# Changing a minibinder against a flagellar motor protein

The target is a bacterial sodium-type flagellar motor component.

Target sequence: MAQPAATATASDGGLSPTSQPMTSTPTSGVDDSGNLQAVPLYRQDELLNWIEQGRHLQQVKQDRCQLTQDIEVRAEVMKVPAYQFLWGDMLAWGVCIKPNAELGVKFMWEAANQGLAPALEQLGRYYWKGTLVQKDLLKAETLMREAASLGFQRAQVEWVEMLLQGLGSPLDYEEAYHWLHSTVIGDKALHQKATSLLNRLGNRMPANAIARAKAMR

Starting binder: MSRLRRVYTEEEFVAILKRRGYTDEDIAAALPNVKRISKGRYMDVVIAMAEWYAERARKRRAAR

Every structure and binding verdict here comes from prediction rather than measurement.

Trial 1. Problem: The binder's Trp52 lies against target Glu102, Val105, Lys106 and Trp109, and its Arg56 forms a salt bridge with Glu102. Does W52V/R56K make it stickier? Solution: No, it is predicted to be far less sticky, and the start remains the incumbent. No reliable pose emerges, perhaps because valine cannot cover the surface that tryptophan does.

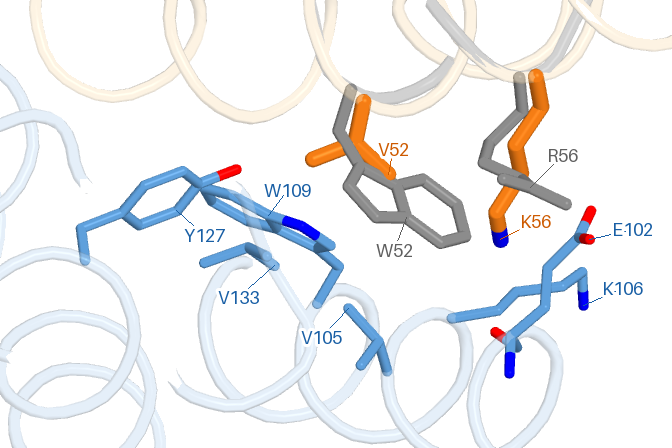
W52V/R56K laid onto the earlier pose, with old side chains gray, new ones orange, and target Glu102, Val105, Lys106, Trp109, Tyr127 and Val133 blue. The close-ups each come from a single predicted structure, whose polar contacts are dashed; only those that persist from model to model count as bonds in the text.

Trial 2. Problem: Binder Met43 grazes target Glu146, while Arg56 pairs with Glu102. Does M43D/R56Q push affinity up or down? Solution: Down, in the prediction, so the incumbent stays. The binder's placement becomes uncertain, possibly because Asp43 brings negative charge near Glu146.

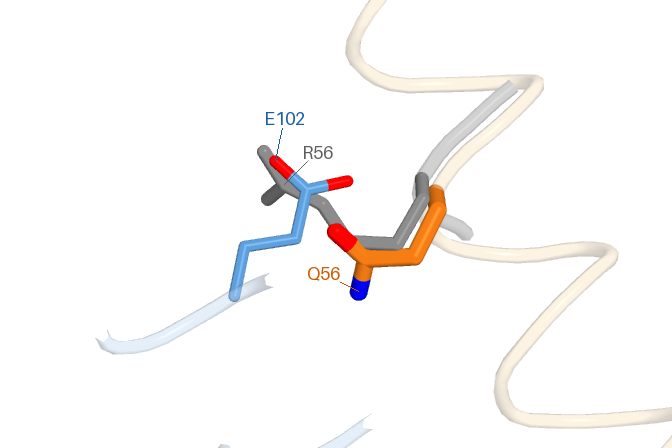
R56Q beside target Glu102.

Trial 3. Problem: Binder Leu4, in a loop, has no steady partner, and Arg56 bridges to target Glu102. Would L4R/R56Q compromise the hold? Solution: Unlikely; the modelled hold tightens greatly, making this the incumbent. Gln56 touches Glu102 without a salt bridge and Arg4 finds no lasting partner, so the contacts leave the gain unexplained.

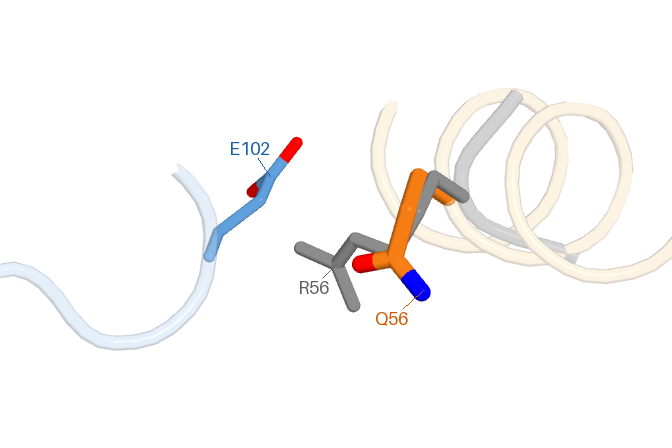
R56Q with target Glu102.

Trial 4. Problem: In the binder's third helix, Ala48 meets target Trp109 and Lys139, and Trp52 covers the neighbouring patch. Is A48D/W52L likely to strengthen binding? Solution: No, predicted binding is far weaker. There is no dependable pose; burying a charge and removing a broad ring could both contribute.

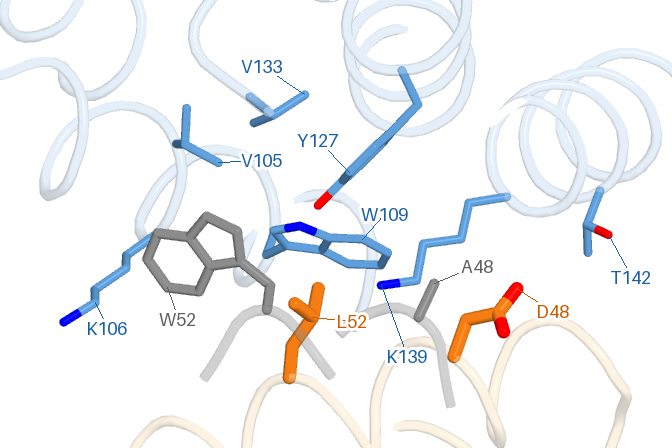
A48D/W52L amid target Val105, Lys106, Trp109, Tyr127 and Lys139.

Trial 5. Problem: Ile37, in the binder's second helix, touches target Glu110 and Asn113, while Ala48 meets Trp109 and Lys139. Does I37A/A48S improve recognition? Solution: No, computed recognition worsens sharply. Ala37 makes a backbone hydrogen bond to Asn113, Ser48 keeps alanine's neighbours, and binder Val45 loses target Glu146. Reduced packing or a poorly satisfied hydroxyl may be responsible.

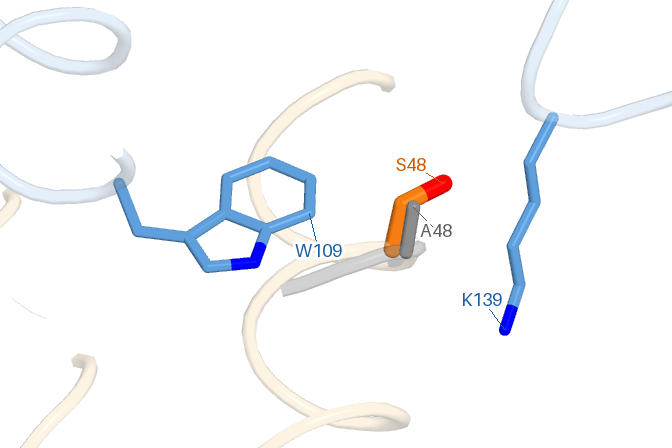
A48S against target Trp109 and Lys139.

Trial 6. Problem: Binder Arg36 sits near the like-charged target Lys79, and Ile37 rests on Glu110 and Asn113. Does R36K/I37V make the binder stickier? Solution: No, it is modelled as less sticky. Lys36 has no regular contact, while Val37 keeps both partners and adds a backbone hydrogen bond to Asn113. These contacts do not explain the decline.

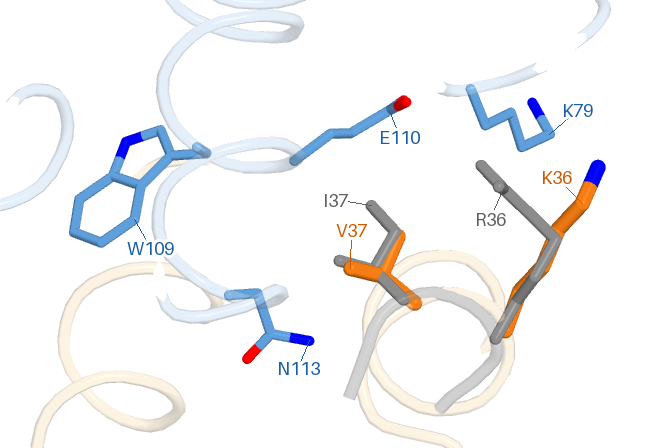
R36K/I37V with target Lys79, Trp109, Glu110 and Asn113.

Trial 7. Problem: Binder Ala48 touches target Trp109 and Lys139, whereas Ala50 has no stable contact. Which way does A48V/A50F move affinity? Solution: Up, by prediction, and the incumbent takes both changes. Val48 additionally reaches target Thr142 and Leu143, while Phe50 stays unengaged. Better filling at position 48 is a plausible reason, though neither change is tested alone.

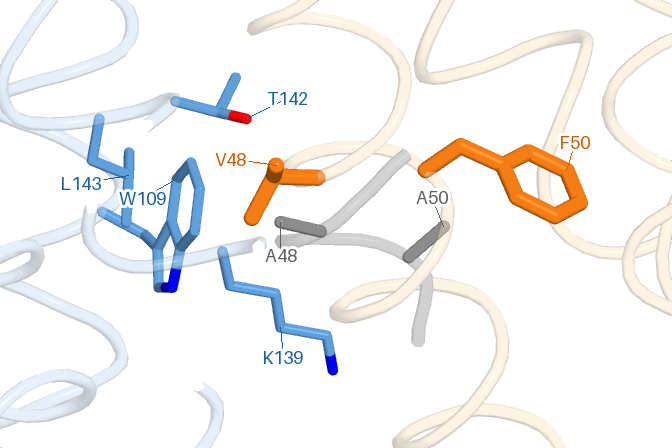
A48V/A50F with target Trp109, Lys139, Thr142 and Leu143.

Trial 8. Problem: Neither Arg3 nor Glu55 of this incumbent touches the target consistently. Would R3N/E55A loosen its hold? Solution: Yes, the computed hold weakens. The replacements make no steady contacts either, so the cause is unclear.

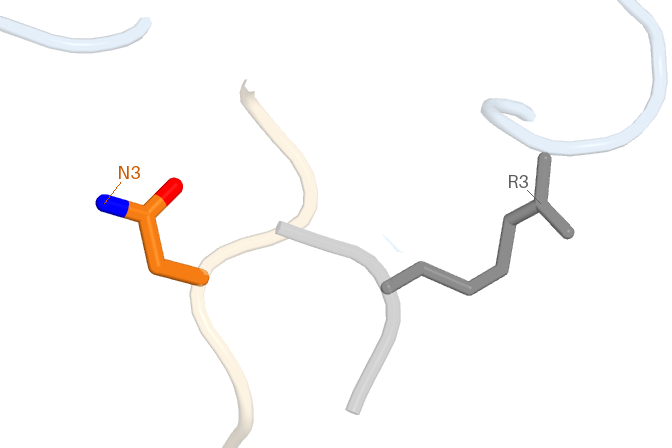
R3N, with the old binder laid onto the new pose and no target residue close enough to draw.

Trial 9. Problem: Binder Asp44 pairs with target Arg145, and Met49 touches Trp109 and Asn113. Binder Trp52 covers target Val105, Lys106 and Trp109, while Gln56 brushes Glu102. Is D44E/M49L/W52F/Q56R likely to strengthen binding? Solution: No, much weaker binding is expected. No convincing pose forms. The smaller ring at position 52 is one suspect among the four changes.

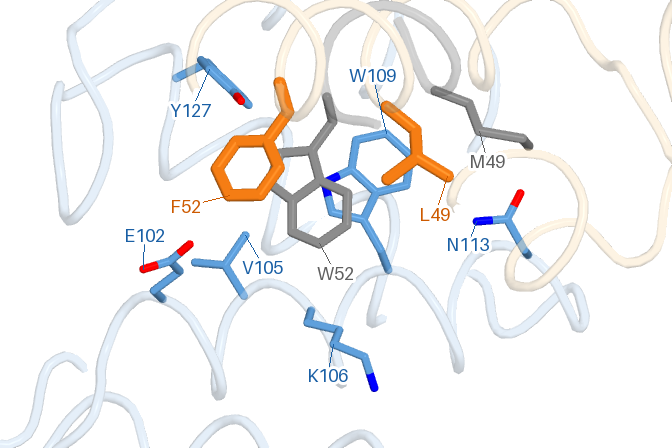
M49L/W52F near target Val105, Lys106, Trp109 and Asn113.

Trial 10. Problem: Binder Val48 nestles among target Trp109, Lys139, Thr142 and Leu143, with Trp52 against Val105, Lys106 and Trp109. Does V48D/W52Y confer better recognition? Solution: No, predicted recognition is far poorer. The binder cannot be placed reliably. Aspartate probably pays heavily for shedding water here, and tyrosine may be an inadequate substitute for tryptophan.

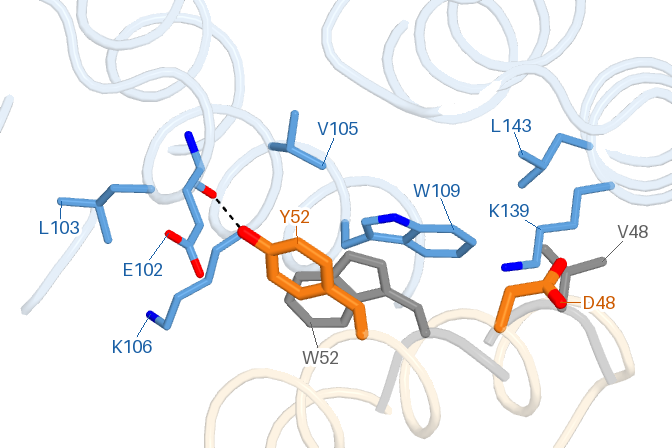
V48D/W52Y among target Val105, Lys106, Trp109, Lys139 and Leu143.

Trial 11. Problem: Binder Arg4 skims target Glu175, and Lys59 pairs with Glu102. Binder Ile37 and Met49 share target Asn113, with Met49 also touching Trp109. Does R4K/I37V/M49R/K59D add stickiness? Solution: No, modelled stickiness drops steeply. Lys4 meets target Leu171, Val37 and Asp59 disengage, and Arg49 hydrogen-bonds to Asn113 and pairs with Glu146. The pose shifts and binder Trp52 loses Val105, suggesting that the new polar links come at the expense of packing.

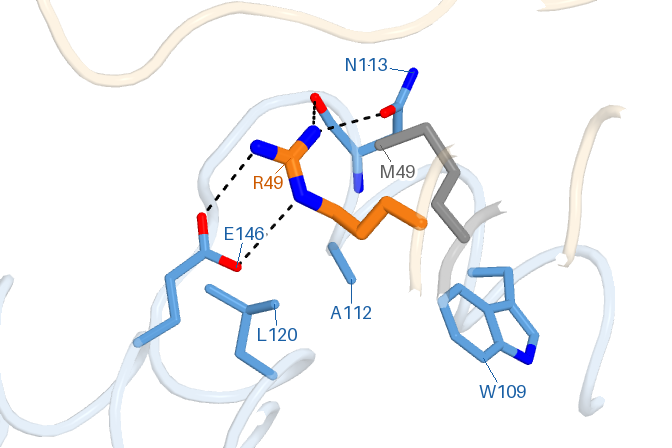
M49R with target Trp109, Ala112, Asn113, Leu120 and Glu146.

Trial 12. Problem: Binder Arg5 makes a salt bridge to target Glu146 and a hydrogen bond to Ser149, while Ile37 touches Asn113. Does R5N/I37Q raise or lower affinity? Solution: Neither, it seems; predicted affinity is about level and the incumbent stays. Asn5 only grazes Glu146, but Gln37 meets Glu110 and Asn113, and binder Arg4 and Tyr53 reach target Arg145 and Lys106 respectively. Gains and losses may cancel.

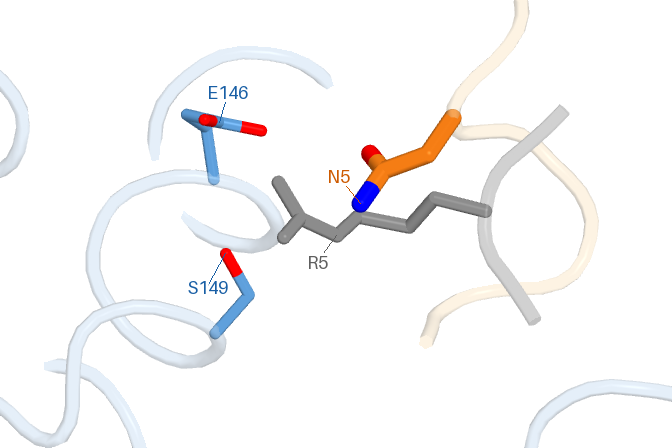
R5N beside target Glu146 and Ser149.

Trial 13. Problem: Binder Arg4 brushes target Glu175, and Arg5 bonds with Glu146 and Ser149. Binder Val48 touches target Trp109, Lys139, Thr142 and Leu143, while Glu55 lacks a steady partner. Is R4K/R5F/V48I/E55D likely to strengthen binding? Solution: Yes, computed binding improves, and this becomes the incumbent. Phe5 lies against target Arg145, Glu146, Ser149 and Trp179, and Ile48 adds Tyr127. Lys4 grazes Arg145, Asp55 stays free, and binder Arg3 gains bonds to target Glu141 and Arg145. Broader nonpolar packing probably helps, though no single change can claim the credit.

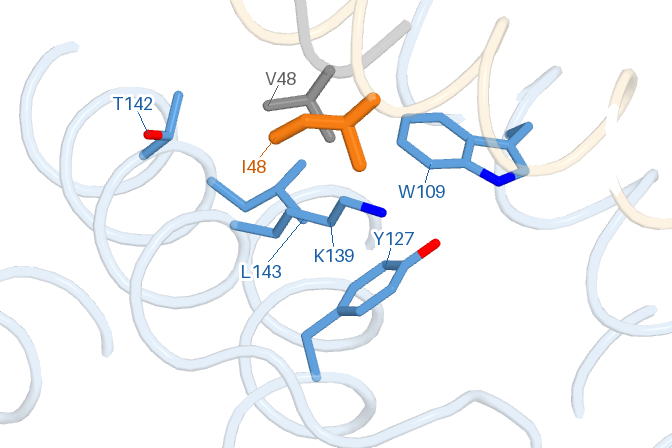
V48I among target Trp109, Tyr127, Lys139, Thr142 and Leu143.

Trial 14. Problem: Binder Phe5 contacts target Arg145, Glu146, Ser149 and Trp179, while Ile48 spans Trp109, Tyr127, Lys139, Thr142 and Leu143. Does F5Y/I48V improve recognition? Solution: No, recognition is predicted to worsen. Tyr5 loses Glu146 and Trp179, and Val48 loses Thr142 and Leu143. The added hydroxyl and the shorter side chain may each fit less snugly.

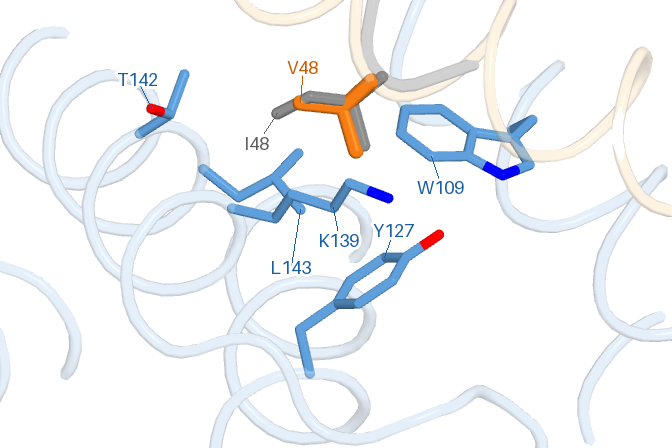
I48V with target Trp109, Tyr127, Lys139, Thr142 and Leu143.

Trial 15. Problem: Binder Phe5 occupies the patch by target Trp179, and Asp44 just reaches Thr142. Does F5R/D44S make the binder stickier? Solution: No, it is expected to be far less sticky. Arg5 bonds to Glu146 and Ser149, Ser44 skims Thr142 and Arg145, and binder Arg3 loses its backbone hydrogen bonds. The ring may have been helping to seat this loop.

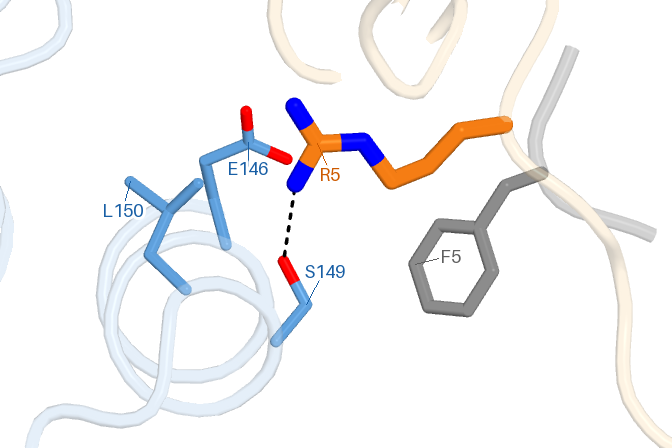
F5R near target Glu146, Ser149 and Leu150, with the old binder laid onto the new pose.

Trial 16. Problem: Binder Ile37 leans on target Glu110 and Asn113, and Met49 on Trp109 and Asn113. Would I37R/M49L compromise the hold? Solution: Yes, the predicted hold suffers badly. Both replacements keep Asn113, with Arg37 adding target Gln114 and Leu49 touching Trp109 and Ala112. Binder Arg3 loses contacts with target Arg145 and Ser169, so the cost may arise away from the changed positions.

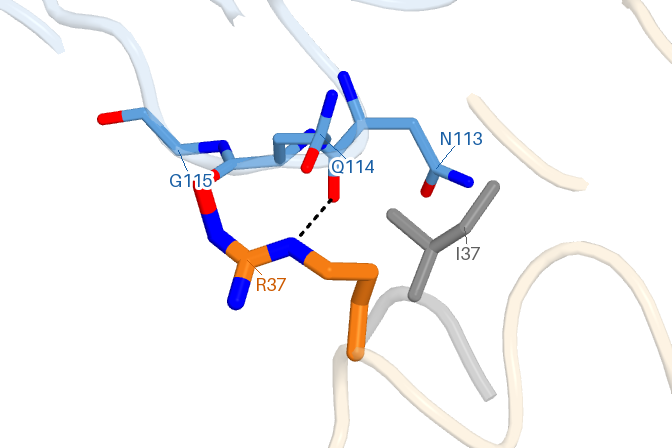
I37R near target Asn113, Gln114 and Gly115, with the old binder laid onto the new pose.

The best design overall comes from trial 13 and carries L4K/R5F/A48I/A50F/E55D/R56Q. It has a confidently modelled interface and is predicted to bind far better than the start.

Final binder: MSRKFRVYTEEEFVAILKRRGYTDEDIAAALPNVKRISKGRYMDVVIIMFEWYADQARKRRAAR

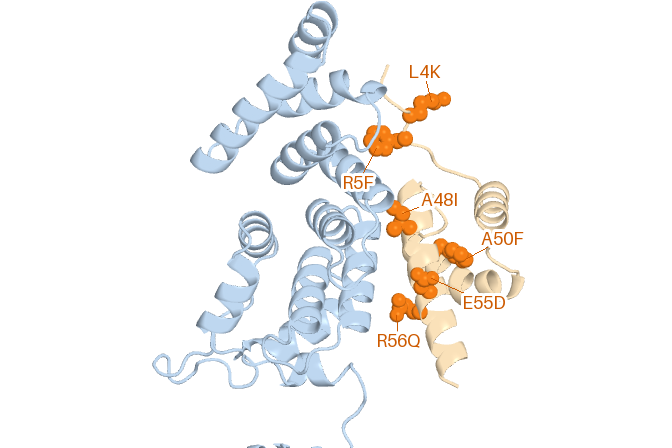
The final complex, with the target pale blue, the binder pale orange and side chains that differ from the start as orange spheres.

The predictions favor a nonpolar face on the binder's third helix, with Ile48, Met49 and Trp52 around target Trp109, and Val45 against target Leu120 and Leu143. Position 48 appears to suit a branched hydrophobic side chain. In the binder's opening loop, they favor Phe5 beside target Trp179 and Arg3 pairing with target Glu141 and Asp172. Binder Ile37 adds packing on target Glu110 and Asn113, though glutamine may serve there too. Binder Glu51 and Arg60, never varied, supply salt bridges to target Lys139 and Glu102 respectively.

The predictions argue against replacing the binder's Trp52 or Met49, placing aspartate or serine at 48, shrinking Ile37, or trading Phe5 for tyrosine or arginine. Each of these changes comes bundled with others, so its individual cost remains an inference.